# A minibinder against a Planctomycetota methionine aminopeptidase

The target is a methionine aminopeptidase from Planctomycetota, a member of the enzyme family that removes the initial methionine from new proteins. The binding site is made of loops and a few strand residues, and it mixes aromatic, polar and charged side chains.

Target sequence: MSIRPKSLDAIEKMREAGRVVIEVLARLRQMARPGVTTGELDAEALSIITGHGARALFYGQPHPRGGRTYPGNICVSLNEELVHGIPGPREIVEGDIVSLDVGVEKDGWCADAARTFAVGEVPERTRRLLATTDEALEVARRQARAGVLWSAVAGQIEALVTGAGFSIVTEYVGHGIGATMWEEPRVPNYVGRDMLRDDFLLVENMTFAVEPMVNMGRRDVREKDDGWTVVTDDGKPCAHFEDTFVVHRDGCEPLTR

Starting binder, 63 residues: MKKVRSFQLLKNIFLKILKILKEEGKEELYKNLKIEKIKDLGDGKYLAKIKIGDEIFEYIVEE

Predicted starting complex, target first:
């Protein structure tokens, strides 16, 4: 598989897009308190994004089987909602875990990131779920560098997550990112039999998103009747973390952290 | 009952369109690429209406 490295100018524009994502995530984390609606988080995200001359990437995406386009500017997913939760009138309450996924385009270049955090007190196992999923992303930062096969990094992520007693969602994987939000390659957080054929070598100046999705219980997920939101099949908590990275000779740099 | 995951399917269709454009030597069109609409044609096939700048293109892609 041939992966196209980015120019230094493209990488700098992706850093600028990443700074917008960082600001959105930081502001919304401070704002997310009991009584705040997911719609209010969405409105604030849009205000920041457009204030920087950027565009929200998720808004208006077509539904693959027709019908209503994705209505949120960001994804806000609560508790058992893994990804793609639609911002709306639902209020955050004490004990919620909130996943925010923010993708922006600025000056022709994209950045994408996600964070999951607790609102108030949560059970210790839930805290471990969040910490483990964030550490999976840190494994990528520490281990990814030019000349390394992605399967080596993915294997460490998988071992970390399963060793902590959690499961990796395999239906959704990371992706290349650049002038478009999604580009090659696929970036799994696990090593499956298909990885032996679809593995890739990390090359200097490639850009990609790593996004571990981890369930407290069983791996299985399903889509809600709203056509977008993905939930855990067993109703137990899940976590989603994501950063956009650029690969360096001696490591990699998160553009969204 | 197992349903097709909407954003994952959208992503897969988008990546197939990028592959077609790359095979046609049109990688420069990536920057302004937007999928306007998708129509499910059945049998794992989709008609994707894409916008590149002010121009509209249609592609049939398979899962």
């Amino acid at each position: 598989m041939s992966i196209r490295p980015k120019s230094l100018d493209a990488i700098e524009k992706m850093r600028e897009a990443g700074r917008v994502v960082i600001e959105v995530l930081a502001r919304l984390r401070q704002m997310a308190r009991p009584g705040v609606t997911t719609g209010e988080l969405d409105a604030e995200a849009l205000s920041i994004i457009t204030g920087h001359g950027a565009r929200a990437l998720f808004y208006g995406q077509p539904h693959p089987r027709g019908g209503r386009t994705y209505p949120g500017n960001i994804c806000v997913s609560l508790n058992e909602e893994l990804v793609h939760g639609i911002p709306g009138p639902r209020e955050i309450v004490e004990g919620d875990i909130v996943s925010l996924d923010v993708g922006v385009e600025k000056d022709g270049w994209c950045a994408d990131a996600a964070r999951t955090f607790a609102v108030g007190e949560v059970p210790e196992r839930t805290r471990r779920l969040l910490a483990t999923t964030d550490e999976a992303l840190e494994v990528a930062r520490r281990q990814a560098r030019a000349g390394v096969l992605w399967s080596a990094v993915a294997g460490q992520i998988e071992a970390l997550v399963t060793g902590a007693g959690f499961s990796i969602v395999t239906e959704y994987v990371g992706h290349g990112i650049g002038a478009t939000m999604w580009e090659e390659p696929r970036v799994p957080n696990y090593v499956g039999r298909d990885m032996l054929r679809d593995d890739f070598l990390l090359v200097e100046n490639m850009t990609f998103a790593v996004e571990p999705m981890v369930n407290m219980g069983r791996r299985d997920v399903r889509e809600k009747d709203d056509g977008w939101t993905v939930v855990t099949d067993d109703g137990k908590p899940c976590a989603h973390f994501e950063d956009t990275f650029v690969v360096h000779r001696d490591g990699c740099e998160p553009l969204t952290r | 009952m197992k349903k097709v995951r909407s954003f994952q399917l959208l992503k897969n269709i988008f990546l197939k369109i990028l592959k077609i454009l790359k095979e046609e030597g049109k990688e420069e069109l990536y920057k302004n690429l937007k999928i306007e609409k998708i129509k499910d044609l059945g049998d794992g096939k989709y008609l994707a209406k894409i916008k590149i700048g002010d121009e509209i293109f249609e592609y049939i892609v398979e899962e």

The binder meets the site mainly with its first helix. Each variant makes one swap in the baseline, the best design up to that point. All structures and binding outcomes here are computed predictions, not experimental measurements.

## The first helix and the surface around target W182

Swapping F to V at position 7 is strongly disfavored by the calculation. In the baseline, this first-helix phenylalanine lies among target Q61, Y70, H84, W182 and W228. The variant has no reliable pose, so its contacts cannot be read. Valine is probably too short to span this largely aromatic pocket, and it also suits helices less well.

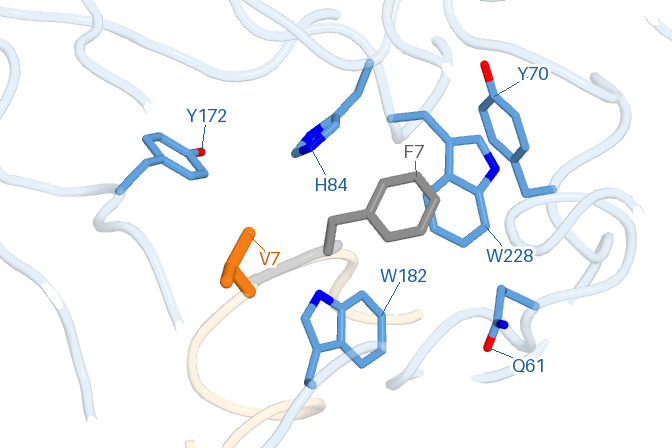
F to V at position 7, overlaid on the baseline pose near target Q61, Y70, H84, Y172, W182 and W228, with the old side chain gray, the new one orange and target residues blue. In every panel, a dashed line is a polar contact in that particular model; the discussion ignores those that don't recur across predictions.

One turn along, L to P at position 10 gives a large predicted loss. The leucine rests against target Q61, P62 and W182, whereas the proline variant cannot be placed with confidence. Proline has less reach and lacks the backbone NH for a helical hydrogen bond, so it may disturb both the contact and the helix.

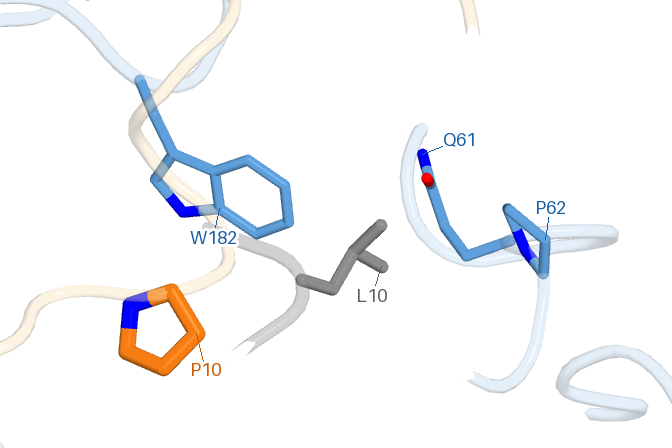
L to P at position 10, overlaid on the baseline pose beside target Q61, P62 and W182.

Computed binding goes up with L to Q at position 18, farther down the same helix. Leucine only leans on target E183. Glutamine keeps that contact and adds hydrogen bonds to target T180 and the backbone of W182, which suggests that an amide makes better use of this polar spot. Binder V4 also picks up target R65, and binder F7 reaches target F58. This variant becomes the baseline.

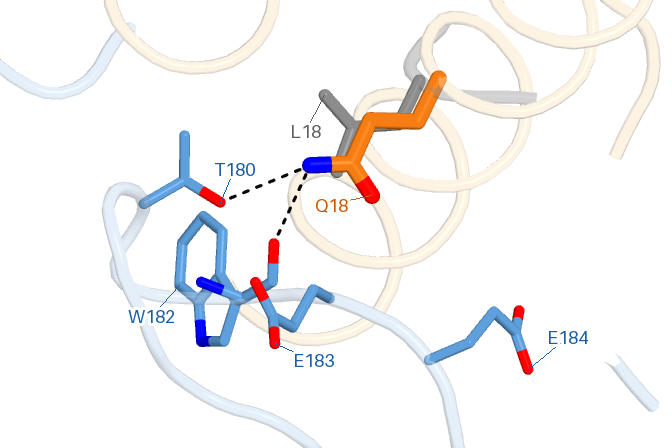
L to Q at position 18, with target T180, W182, E183 and E184.

The swap of F to Y at position 14 is predicted to be neutral. Phenylalanine touches target T180 and W182 from the first helix, and tyrosine retains only W182. The ring against the tryptophan seems to be enough, with no evident benefit from the hydroxyl. The baseline keeps F14.

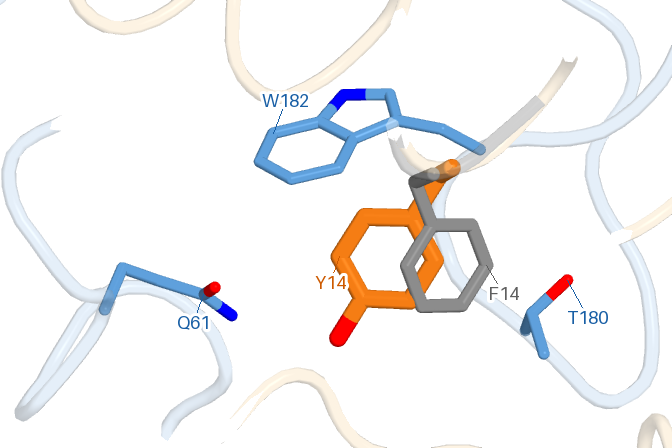
F to Y at position 14, with target Q61, T180 and W182.

For K to M at position 11, the result is a predicted gain. This first-helix lysine lies along target H175 and W182 and hydrogen bonds to the backbone of target V173 and G174. Methionine gives up those bonds but keeps the ring contacts, and it may benefit from having no charge to bury there.

Neighboring contacts shift too and could contribute. Binder N12 and Y46 gain hydrogen bonds to target R186 and R65 respectively, binder V4 meets target E223, and binder F7 leaves target F58. M11 joins Q18 in the baseline.

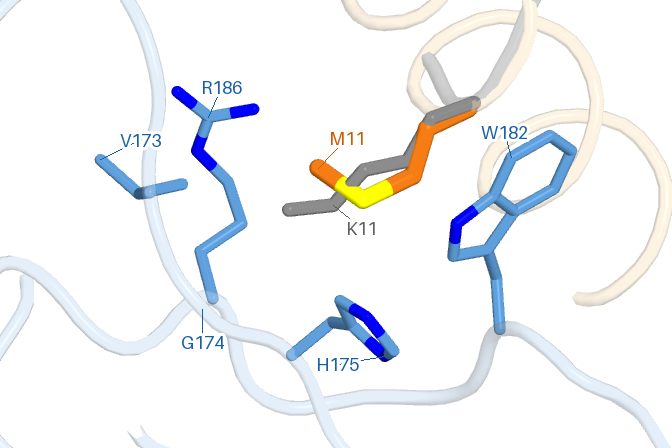
K to M at position 11, with target V173, G174, H175, W182 and R186.

Computed binding goes down sharply for F to L at position 7. Leucine touches target H84 and Y172 but loses the phenylalanine's contacts with Q61, Y70, W182 and W228. Nearby, binder S6, Q8 and L10 lose target W228, Y172 and Q61 respectively, while S6 and L10 pick up target P64. Leucine is hydrophobic and sits well in helices, so this result and the valine one together suggest that the pocket needs the size and flat shape of a ring.

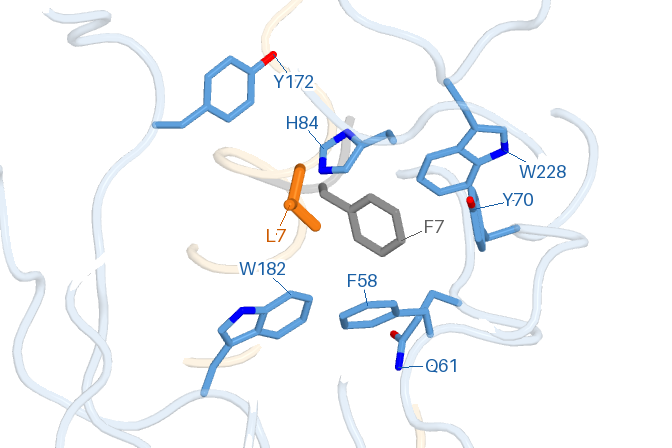
F to L at position 7, with target F58, Q61, Y70, H84, Y172, W182 and W228.

Changing L to H at position 15 is predicted to be highly deleterious. The leucine, also on the first helix, covers target W182 and E183. Histidine stays against E183 and hydrogen bonds to its backbone, but it no longer touches W182. Binder R5 gains a bond to the backbone of target V221, while the links from binder V4 to target E223 and binder Y46 to target R65 disappear. The new polar contacts apparently cannot make up for losing a nonpolar side chain beside the tryptophan.

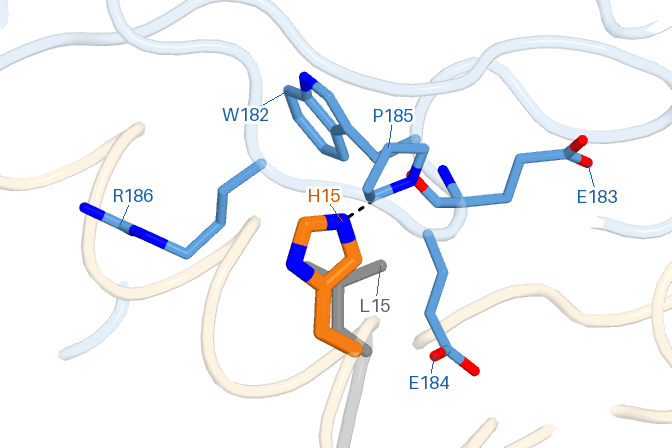
L to H at position 15, with target W182, E183, E184, P185 and R186.

## The binder's N-terminal end

A large predicted loss follows S to Y at position 6, at the start of the first helix. Serine fits against target H63 and W228, hydrogen bonds to target E223 through both side chain and backbone, and bonds to the backbone of target G227. Tyrosine touches target H63, P64, G227 and W228 but makes none of those bonds. Binder Y46 also trades its bond to target R65 for contact with P64. The likely problem is that a bulky ring cannot take the place of a small, closely held hydroxyl.

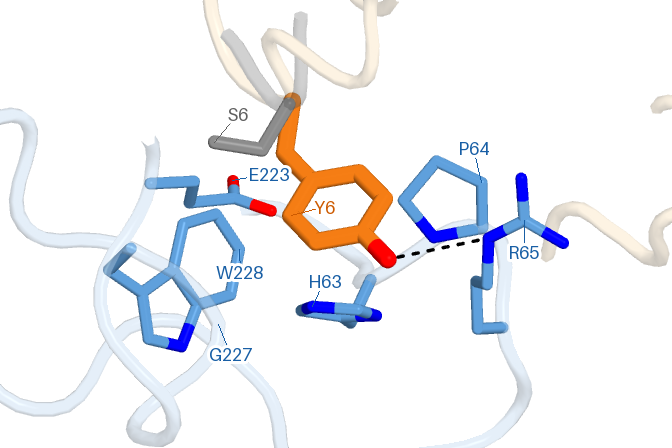
S to Y at position 6, with target H63, P64, R65, E223, G227 and W228.

The calculation is indifferent to K to R at position 3, in the loop before the helix. Lysine forms a salt bridge with target E171, while arginine finds no lasting partner. Binder R5 takes over from V4 in touching target E223. The salt bridge appears dispensable, as exposed ion pairs often are, and the baseline is unchanged.

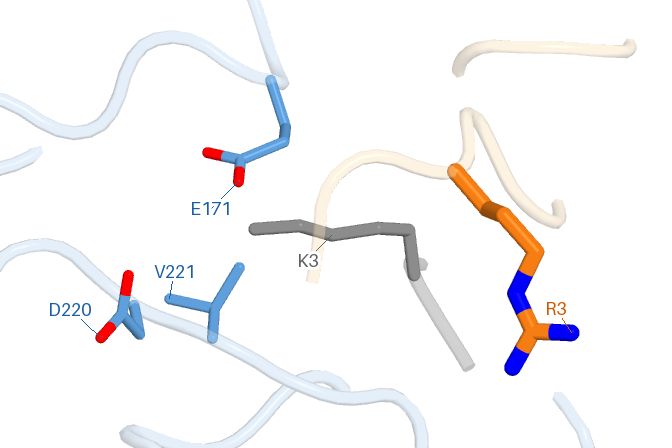
K to R at position 3, with target E171, D220 and V221.

## The second helix and the area near target T180

With E to D at position 27, computed binding stays about level. This second-helix glutamate forms a salt bridge with target R4, which the shorter aspartate only grazes. Binder K22 comes near the like charge of that arginine, and binder S6 touches target P64. This outlying ion pair also seems to count for little. E27 stays.

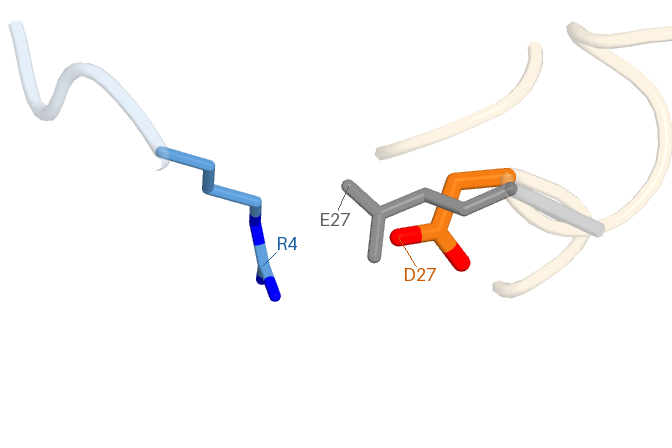
E to D at position 27, with target R4.

Back on the first helix, F to M at position 14 brings neither a predicted gain nor a loss. Like tyrosine, methionine keeps target W182 and lets go of T180. Binder S6 gains target P64, while binder V4, L15 and Y46 lose target E223, W182 and R65 respectively. Position 14 apparently does not need a ring, provided a sizable side chain still lies against the tryptophan. The swap is not carried forward.

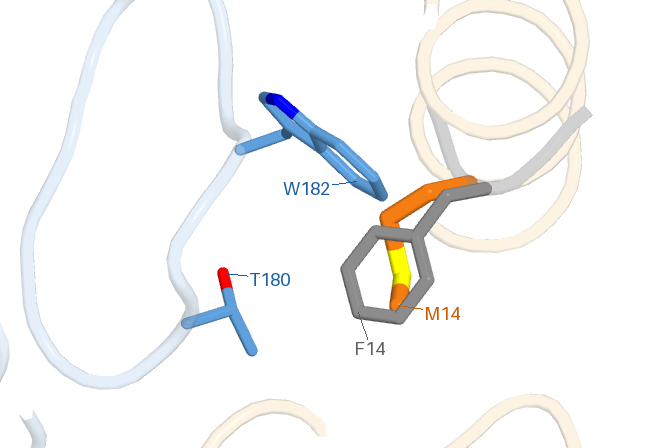
F to M at position 14, with target T180 and W182.

The swap of Y to S at position 30, in the second helix, is favored by the calculation. Both residues make only glancing contact with target T180, and the rest of the interface shows no change, so the contacts do not explain the result. S30 enters the baseline alongside M11 and Q18.

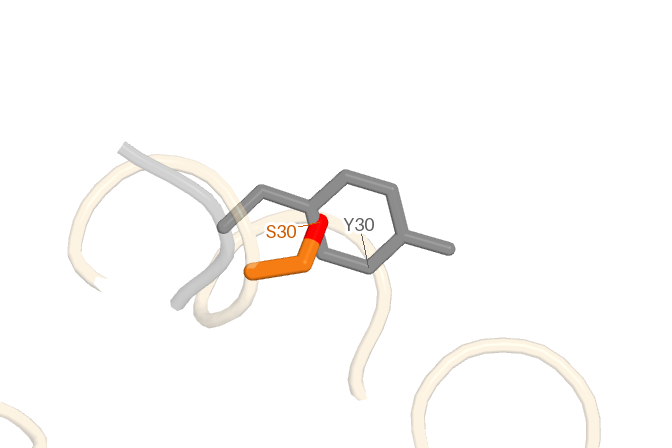
Y to S at position 30, with no target residue near enough to be drawn.

Putting F to S at position 14 into this baseline is predicted to be deleterious. Serine only brushes target T180 and W182, both of which phenylalanine lies against. Binder L15 also loses target W182, and binder Q18 loses its bond to target T180. New hydrogen bonds, from the backbone of binder S30 to target T180 and from binder N32 to the backbone of target G108 and A179, do not compensate. Since tyrosine and methionine are tolerated, the likely cause is too little bulk over the tryptophan.

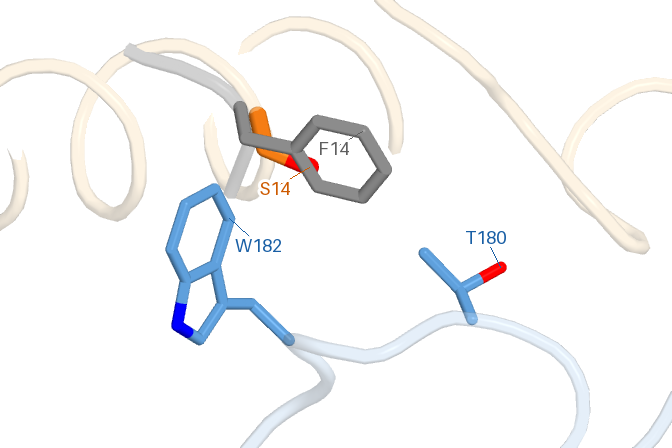
F to S at position 14, with target T180 and W182.

## Around the target loop from Q61 to R65

The calculation heavily disfavors L to E at position 10. The binder adopts a different pose, in which glutamate touches target P64 and forms a salt bridge with target R65, replacing leucine's contacts with target Q61, P62 and W182. A carboxylate is probably costly to bury in the original spot. As with proline, the result suggests that this position needs a nonpolar side chain that fits the helix.

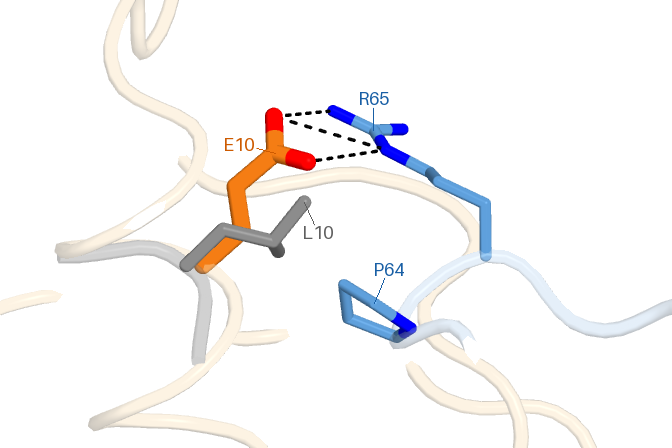
L to E at position 10, with target P64 and R65 and the old binder overlaid on the new pose.

In the binder's first strand, I to V at position 38 is predicted to be neutral. Both side chains rest on target P64, so isoleucine's extra carbon seems unnecessary for that contact. The baseline retains I38.

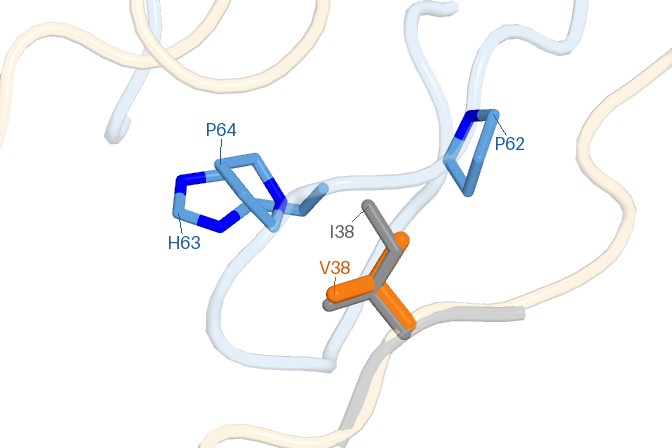
I to V at position 38, with target P62, H63 and P64.

Computed binding goes down for L to F at position 9, in the first helix. Leucine and phenylalanine each contact target P64, and nothing else shifts. The larger, more rigid ring may fit less well, but the contacts alone give no reason for the loss.

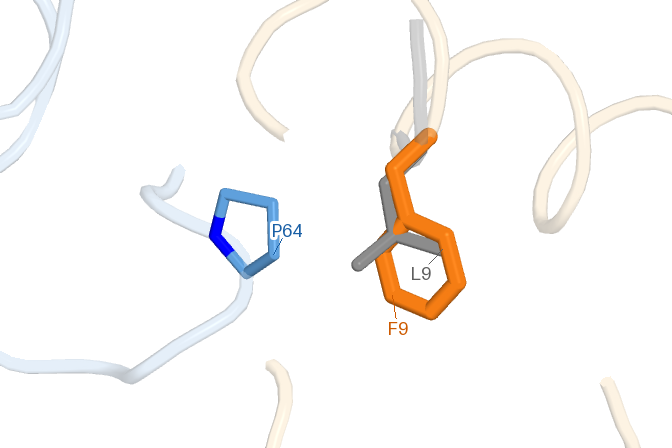
L to F at position 9, with target P64.

In the N-terminal loop, V to L at position 4 leaves computed binding essentially unchanged. Valine nestles against target Y172, V221 and V230, whereas leucine leaves them and only skims target R65. As at position 3, the loop seems able to give up contacts at little cost. V4 is kept.

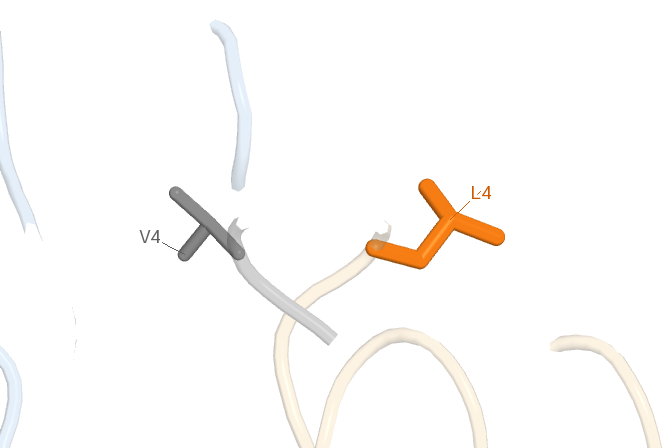
V to L at position 4, with no target residue near enough to be drawn and the old binder overlaid on the new pose.

## The resulting design

The best design carries L to Q at position 18, K to M at position 11 and Y to S at position 30. Together they give a large predicted gain over the starting binder, and the interface is modelled with confidence.

Final sequence: MKKVRSFQLLMNIFLKIQKILKEEGKEELSKNLKIEKIKDLGDGKYLAKIKIGDEIFEYIVEE

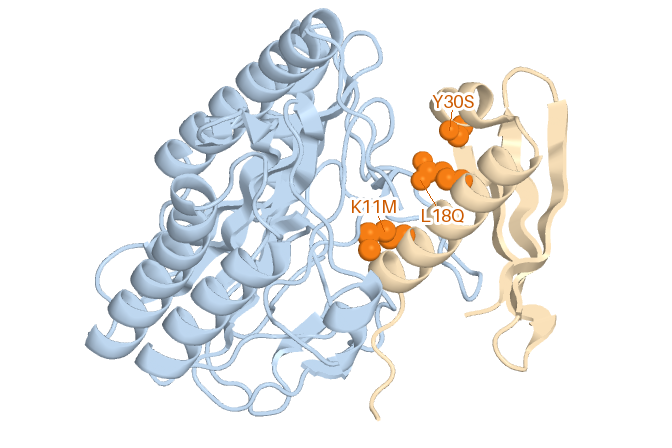
The whole final complex, with the target pale blue, the binder pale orange and the side chains that differ from the start as orange spheres.

## What the target wants

The predictions favor a helix that surrounds target W182 with nonpolar side chains from binder positions 7, 10, 11, 14 and 15. Position 7 does best with phenylalanine, which also reaches target Y70, H84 and W228. Leucine is preferred at positions 10 and 15, and methionine over lysine at 11. Position 14 needs bulk but accepts phenylalanine, tyrosine or methionine.

Polar residues are favored at the ends of this face: a small serine at position 6 to bond with target E223, and glutamine at 18 to bond with target T180 and the W182 backbone. Serine is preferred to tyrosine at position 30, for reasons that remain unclear. Positions 3, 4, 27 and 38 tolerate the conservative swaps tried.

The calculations argue against smaller aliphatic residues at position 7, proline or glutamate at 10, serine at 14, histidine at 15, and large rings at 6 or 9. In these variants, a new hydrogen bond or salt bridge does not rescue computed binding when it replaces nonpolar contact with target W182.